# Mutating a minibinder against pyridoxamine 5'-phosphate oxidase

The target is pyridoxamine 5'-phosphate oxidase from Intrasporangiaceae.

Target sequence: MTTIQSTGRSPAPVDHRGLDVLNLDDCLLRIASRPMGRVAFQDKGEVIVLPVNHVIDESTIAFRTRWDSTLAAAVNHESVTFQVDHYDPLQHTGWSVLVRGAADTVSDPAACARFEELLDVPWEGHPEETFWTAIRLQEVTGRELTSSRSECGCC

Starting minibinder: MTDAEILARFEAQGRQHARLLAKSDSPSARDEAREAMAELEDLLRGMLQSPEDRAELDRIARKYGVDV

Predicted starting complex, target first:
């Protein structure tokens, strides 16, 4: 019984499908790296998914929300899901990050100013018709597909 | 939006990515951050009005390790 086991190394665990599991800090970087994600929430028994131009500041995801939207009704300490991903078709690599947390209105003007500064471009809509929503991260999971081999040997 | 505001936003994104990279152990994280900044640079370059401000965008990109 002298088999050397590779389990002594565990720099990055994999899930049941063999995808690399991203730790929290790696997930935060991926969230920051994309300008648009999706918020999923339940409204009257239906799951609604809406795109948002999000920012991340520390462990807080924030985005502008229209006050007259169905999302605004879900911004009341209720749990929502946020998701962001990217796929590189040339490298055949990609990743997905899923966040669960409670969504609330941001009342601190200093926080709103920080969020506005983090947007890739200034908000172009009518700012008086929106408010900042923040999701405090409660559960974060991330998966990464890395290409270990290329199939293009003869093409 | 003014050229100065465009440049400030690009630098803010560079600073955020640098802070996050300092915490990351992932080898692909540097490539992901570089790609994100390069995509943003392409967008913002088209919005800049002067050659001097386009040169400043390039300088910020190099500061944060982005190919131009």
């Amino acid at each position: 019984m002298t088999t050397i086991q590779s389990t002594g190394r565990s720099p990055a665990p994999v899930d049941h499908r063999g995808l690399d599991v991203l730790n929290l800090d790696d997930c935060l970087l991926r969230i920051a790296s994309r300008p648009m994600g999706r918020v999923a929430f339940q409204d009257k028994g239906e799951v609604i998914v809406l795109p948002v131009n999000h920012v991340i500041d520390e462990s807080t995801i924030a985005f502008r929300t229209r006050w007259d939207s169905t999302l605004a009704a879900a911004v009341n300490h209720e749990s929502v899901t946020f998701q962001v991903d990217h796929y590189d078709p040339l490298q055949h690599t990609g990743w997905s990050v899923l966040v669960r947390g409670a969504a609330d209105t941001v009342s601190d003007p200093a926080a709103c100013a920080r969020f506005e500064e983090l947007l890739d471009v200034p908000w172009e809509g009518h700012p008086e018709e929106t408010f900042w929503t923040a999701i405090r991260l409660q559960e974060v999971t991330g998966r990464e597909l890395t290409s270990s081999r290329s199939e293009c040997g003869c093409c | 939006m003014t050229d100065a505001e465009i440049l400030a936003r690009f630098e803010a994104q560079g600073r955020q990515h640098a802070r996050l990279l300092a915490k990351s152990d992932s080898p692909s994280a540097r490539d992901e951050a570089r790609e994100a900044m390069a995509e943003l640079e392409d967008l913002l370059r088209g919005m800049l009005q002067s050659p001097e401000d386009r040169a400043e965008l390039d300088r910020i990109a190099r500061k944060y390790g982005v190919d131009v």

All structures and binding effects here are computed predictions, and none has been measured.

1. R9Y/E39Y seems, by prediction, to bind far less strongly than the starting design, which is our reference until a variant beats it. Binder R9, on helix 1, hydrogen-bonds to the backbone of target E116 and L119 and rests against target P122. Binder E39, on helix 2, forms a salt bridge with target R34. Tyrosines remove both charges, but the variant has no reliable modelled placement, and I can't divide the blame.

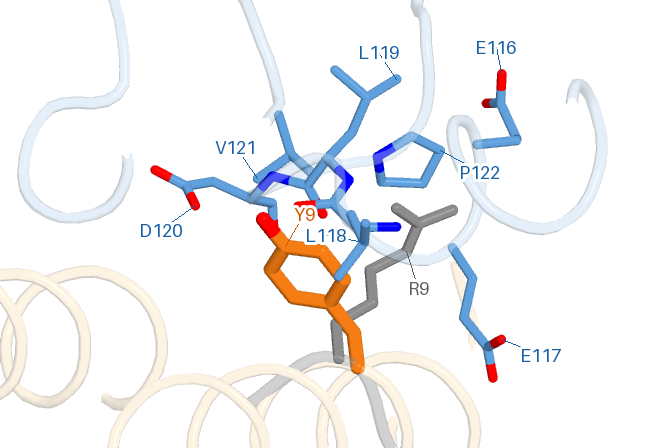
R9Y overlaid on the reference pose near target E116, L119 and P122, with the old side chain gray, the new one orange and target residues blue. Here and below, any dashes link polar atoms that lie close in one sampled model; the description keeps to bonds found in a majority of the models.

2. Here's my read on R9I: probably a loss in predicted affinity. The new contacts are uncertain, but an isoleucine side chain cannot donate arginine's hydrogen bonds to the target backbone. Hydrophobic bulk alone appears insufficient here.

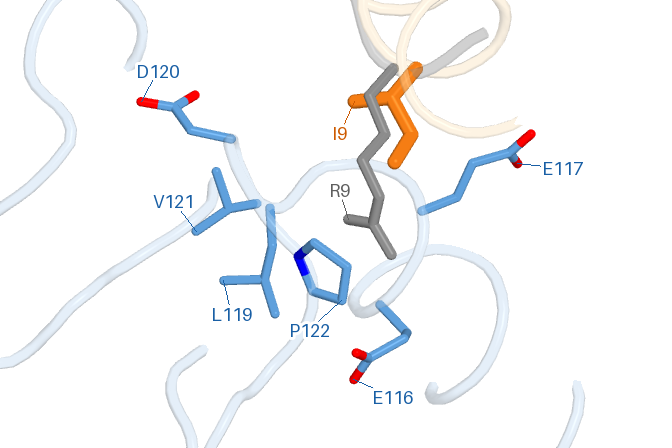
R9I overlaid on the reference pose, beside target E116, L119 and P122.

3. The modelled complex with S28A is much less tight than the reference. Binder S28, on helix 2, hydrogen-bonds to target R30 and E144. No dependable binding mode emerges for the variant, but alanine differs only by the missing hydroxyl, which suggests those bonds matter.

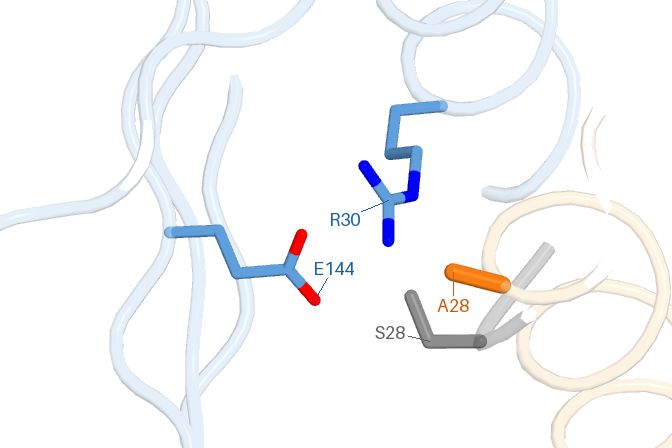
S28A with target R30 and E144.

4. It seems from the prediction that Q16W binds far more weakly than the reference. Binder Q16, on helix 1, hydrogen-bonds to the backbone of target I56. A large, rigid ring probably can't reproduce the amide's geometry, though where it would sit is unresolved.

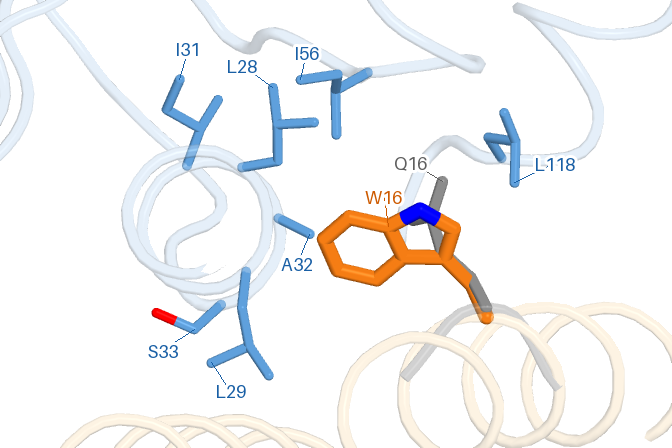
Q16W overlaid on the reference pose, among target A32, I56 and L118.

5. My read on Q16K/L20A: probably a large loss in computed affinity. Besides replacing that amide, this trims binder L20, a helix 1 residue lying against target L28 and L29. Losing hydrophobic contact could be costly, but with two mutations and no trustworthy complex, that remains an inference.

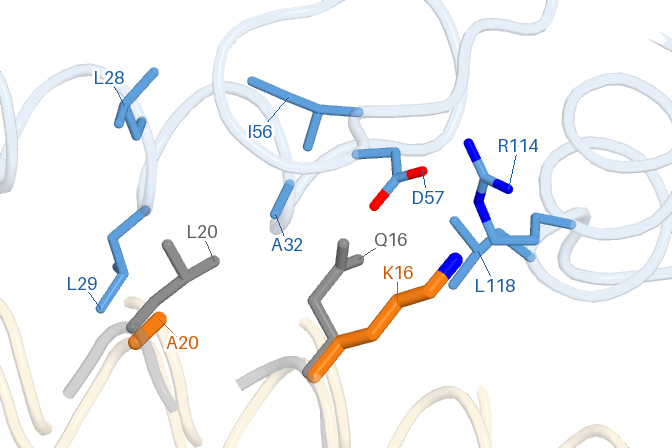
Q16K/L20A overlaid on the reference pose, near target L28, L29 and I56.

6. The target is predicted to hold A29E far less tightly than the reference. Binder A29, on helix 2, sits against target L29. The variant's position is unclear, but I suspect a longer, charged side chain is hard to accommodate beside that leucine.

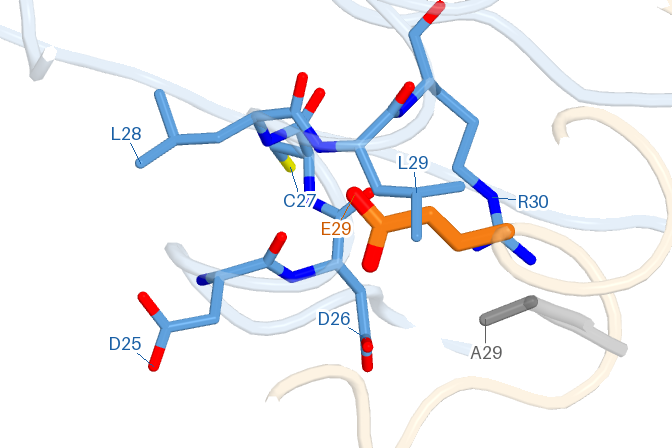
A29E overlaid on the reference pose, by target D26, L29 and R30.

7. A12S appears to bind less strongly than the reference in the model. Binder A12, on helix 1, only grazes target E117, and the serine variant can't be placed with confidence. The contacts don't explain this one.

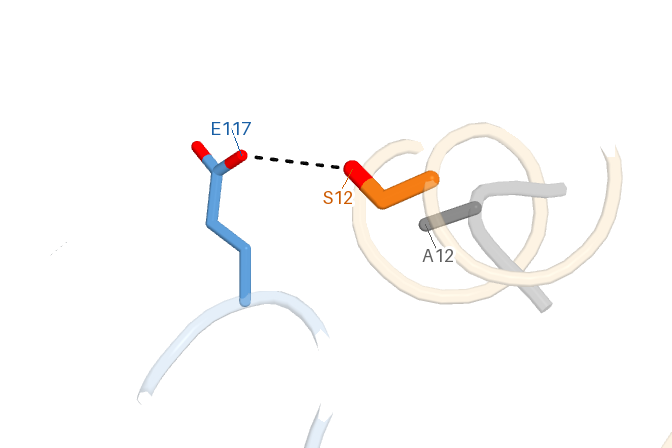
A12S next to target E117.

8. For Q16K/E32I, my read is a probable drop in predicted affinity. Binder E32, on helix 2, contacts target L29 and W95 and hydrogen-bonds to target S33 and W95. Isoleucine can't make those bonds, and binder Q16 loses its amide too. Neither effect is isolated, and the resulting geometry is uncertain.

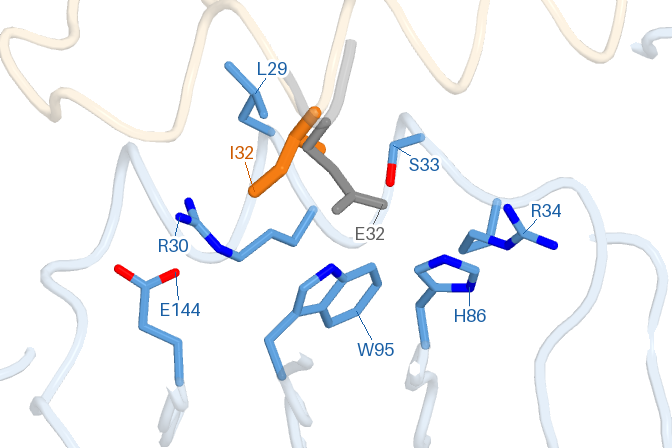
E32I with target L29, R30, S33 and W95.

9. The computed complex with L43R is much tighter, and this variant becomes the reference. Binder L43, on helix 2, merely brushes target V121, whereas arginine forms a salt bridge with target D120. A long, positive side chain plausibly suits this acidic spot on the loop. Elsewhere, binder R9 gains a salt bridge to target E116, binder Q16 meets target L118, and binder A33 meets target L29. Binder E35 loses its hydrogen bond to target H86.

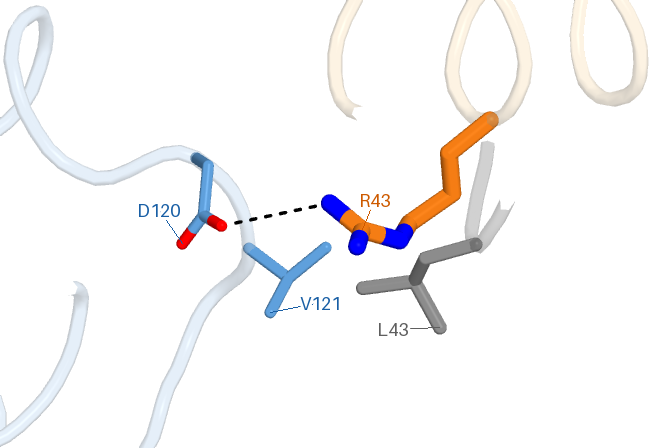
L43R with target D120 and V121.

10. On its own, Q16K seems to give weaker predicted binding than the new reference. Glutamine hydrogen-bonds to the backbone of target I56 and nestles against target I56 and L118. Lysine instead leans on target A32 and bonds to its backbone. Other contacts shift both ways, including loss of the bridge from binder R9 to target E116. Together with Q16W, this suggests glutamine fits the site particularly well.

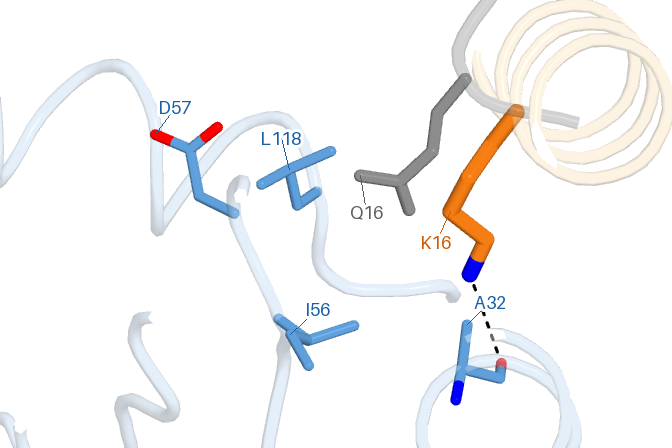
Q16K among target A32, I56, D57 and L118.

11. Here's my read on L40E: probably a steep fall in modelled affinity. Binder L40, on helix 2, rests against target D120, and glutamate puts a second negative charge beside that aspartate. Repulsion is the likely cause, right where binder R43 makes its salt bridge.

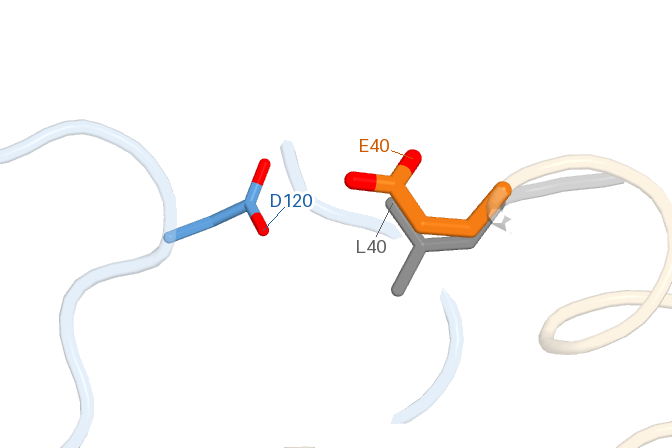
L40E beside target D120, with the old binder overlaid on the new pose.

12. The complex with binder mutation D25S is predicted to be tighter, so it joins L43R in the reference. The aspartate, in the loop between the binder's helices, hardly contacts target D26. After the swap, binder S25 and S26 both make backbone hydrogen bonds with that residue. Removing a negative charge probably lets the loop settle against this acidic patch.

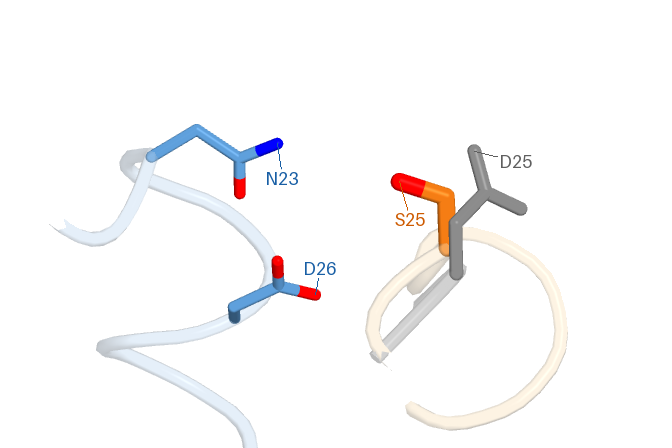
Binder D25S with target N23 and D26.

13. L21V/E32I seems to bind more strongly in the model, and both mutations carry forward into the reference. On helix 1, binder L21 has only marginal contact with target L29 going into this step, while valine fits against it. Binder E32 gives up a salt bridge with target R30 and its contacts with target W95, and isoleucine lies against that same arginine.

Binder S26 also gains a hydrogen bond to target R30, and binder E39 a salt bridge to target R34, while binder Q13 loses contacts along target E117 to L119. Better packing may outweigh the lost polar bonds, but neither mutation can be credited alone. E32I also appears in step 8, where its partner Q16K may account for the loss.

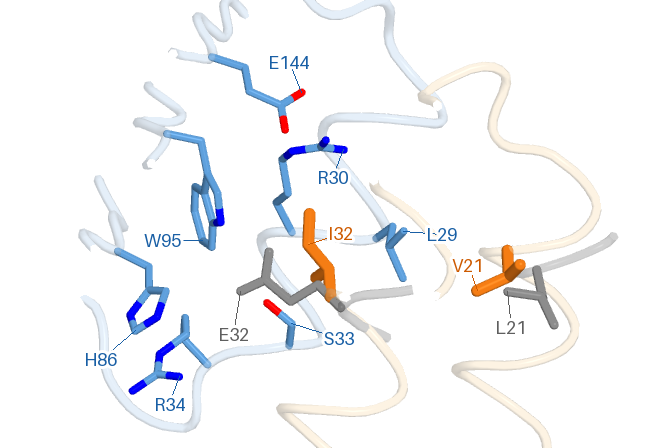
L21V/E32I with target L29, R30, S33 and W95.

14. My read on R19Y: probably no real difference in predicted affinity, so the reference stays. Neither side chain at this helix 1 position keeps a lasting contact with the target. A salt bridge appears between binder K23 and target D25, without evident benefit.

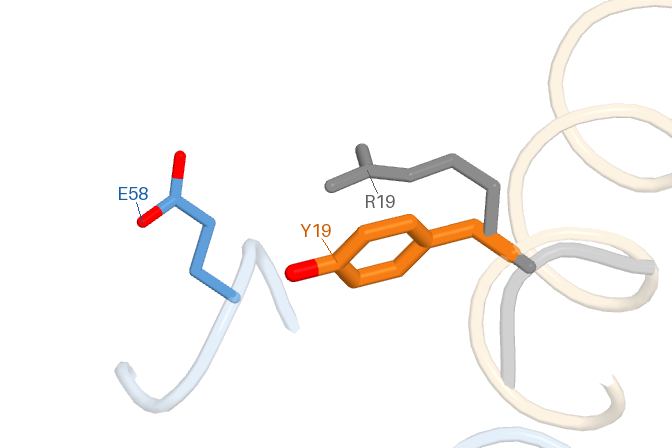
R19Y and target E58.

15. The modelled complex with L20V/L40N is far less tight than the reference. Binder L20 covers target L28 and L29, and binder L40 contacts target D120. Valine has less reach and asparagine is polar, so either could spoil the packing. The variant has no convincing placement, and the two effects can't be separated.

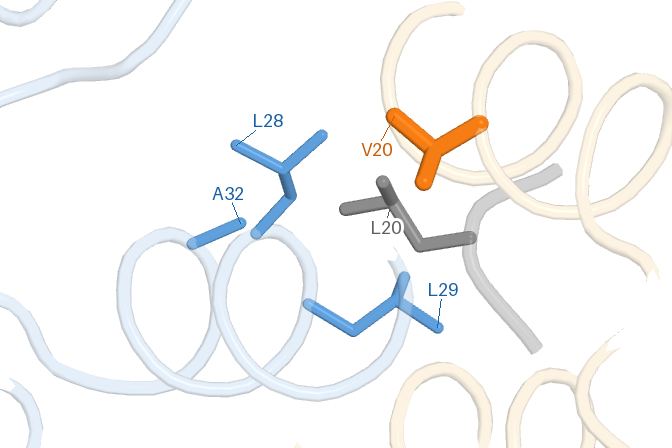
L20V with target L28, L29 and A32.

16. R19I is expected to bind about as strongly as the reference and isn't kept. Like arginine and tyrosine, isoleucine makes no persistent target contact here, which probably explains the tolerance.

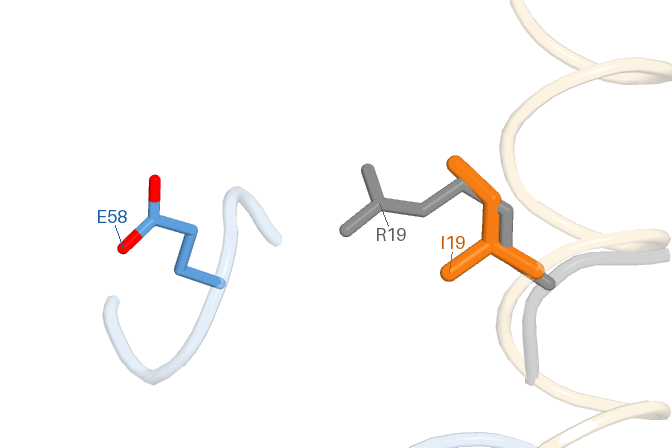
R19I and target E58.

17. Here's my read on M1D: probably a large loss in predicted affinity. Binder M1, at the N-terminus, lies against target P122. The variant's arrangement is uncertain, but a short, charged aspartate is presumably a poor substitute for methionine against a nonpolar proline ring.

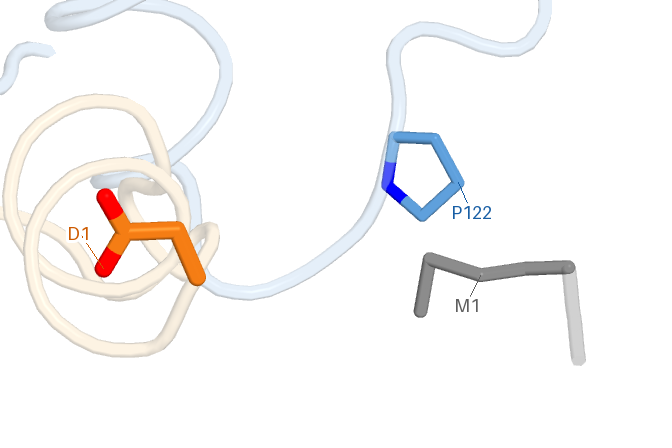
M1D overlaid on the reference pose at target P122.

The best design overall is the step 13 variant, carrying L21V/D25S/E32I/L43R. It is predicted to bind far better than the start, with a confidently modelled interface.

Final sequence: MTDAEILARFEAQGRQHARLVAKSSSPSARDIAREAMAELEDRLRGMLQSPEDRAELDRIARKYGVDV

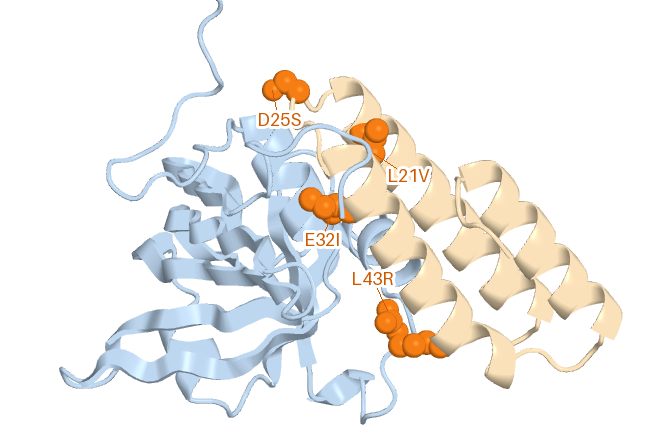
The whole final complex, with the target pale blue, the binder pale orange and side chains that differ from the start as orange spheres.

So what does this target want from a binder? Around target D120, the predictions favor arginine at binder position 43 and leucine at 40. Near target D26, they favor a small, neutral serine at binder position 25. Acidic side chains at binder positions 25 and 40 are best avoided.

The predictions also favor keeping three polar binder residues: R9 and Q16 for hydrogen bonds to the target backbone, and S28 for its bonds to target R30 and E144. Every variant replacing one of them fares worse.

For packing, the models prefer binder M1 against target P122 and a small binder A29 against target L29, with no acid at either position. Binder V21 and I32 are supported as a pair. Binder L20 looks worth keeping, though it is only changed alongside other mutations, and binder A12 beats serine for unclear reasons. Binder position 19 tolerates both replacements tried, with no predicted gain from either.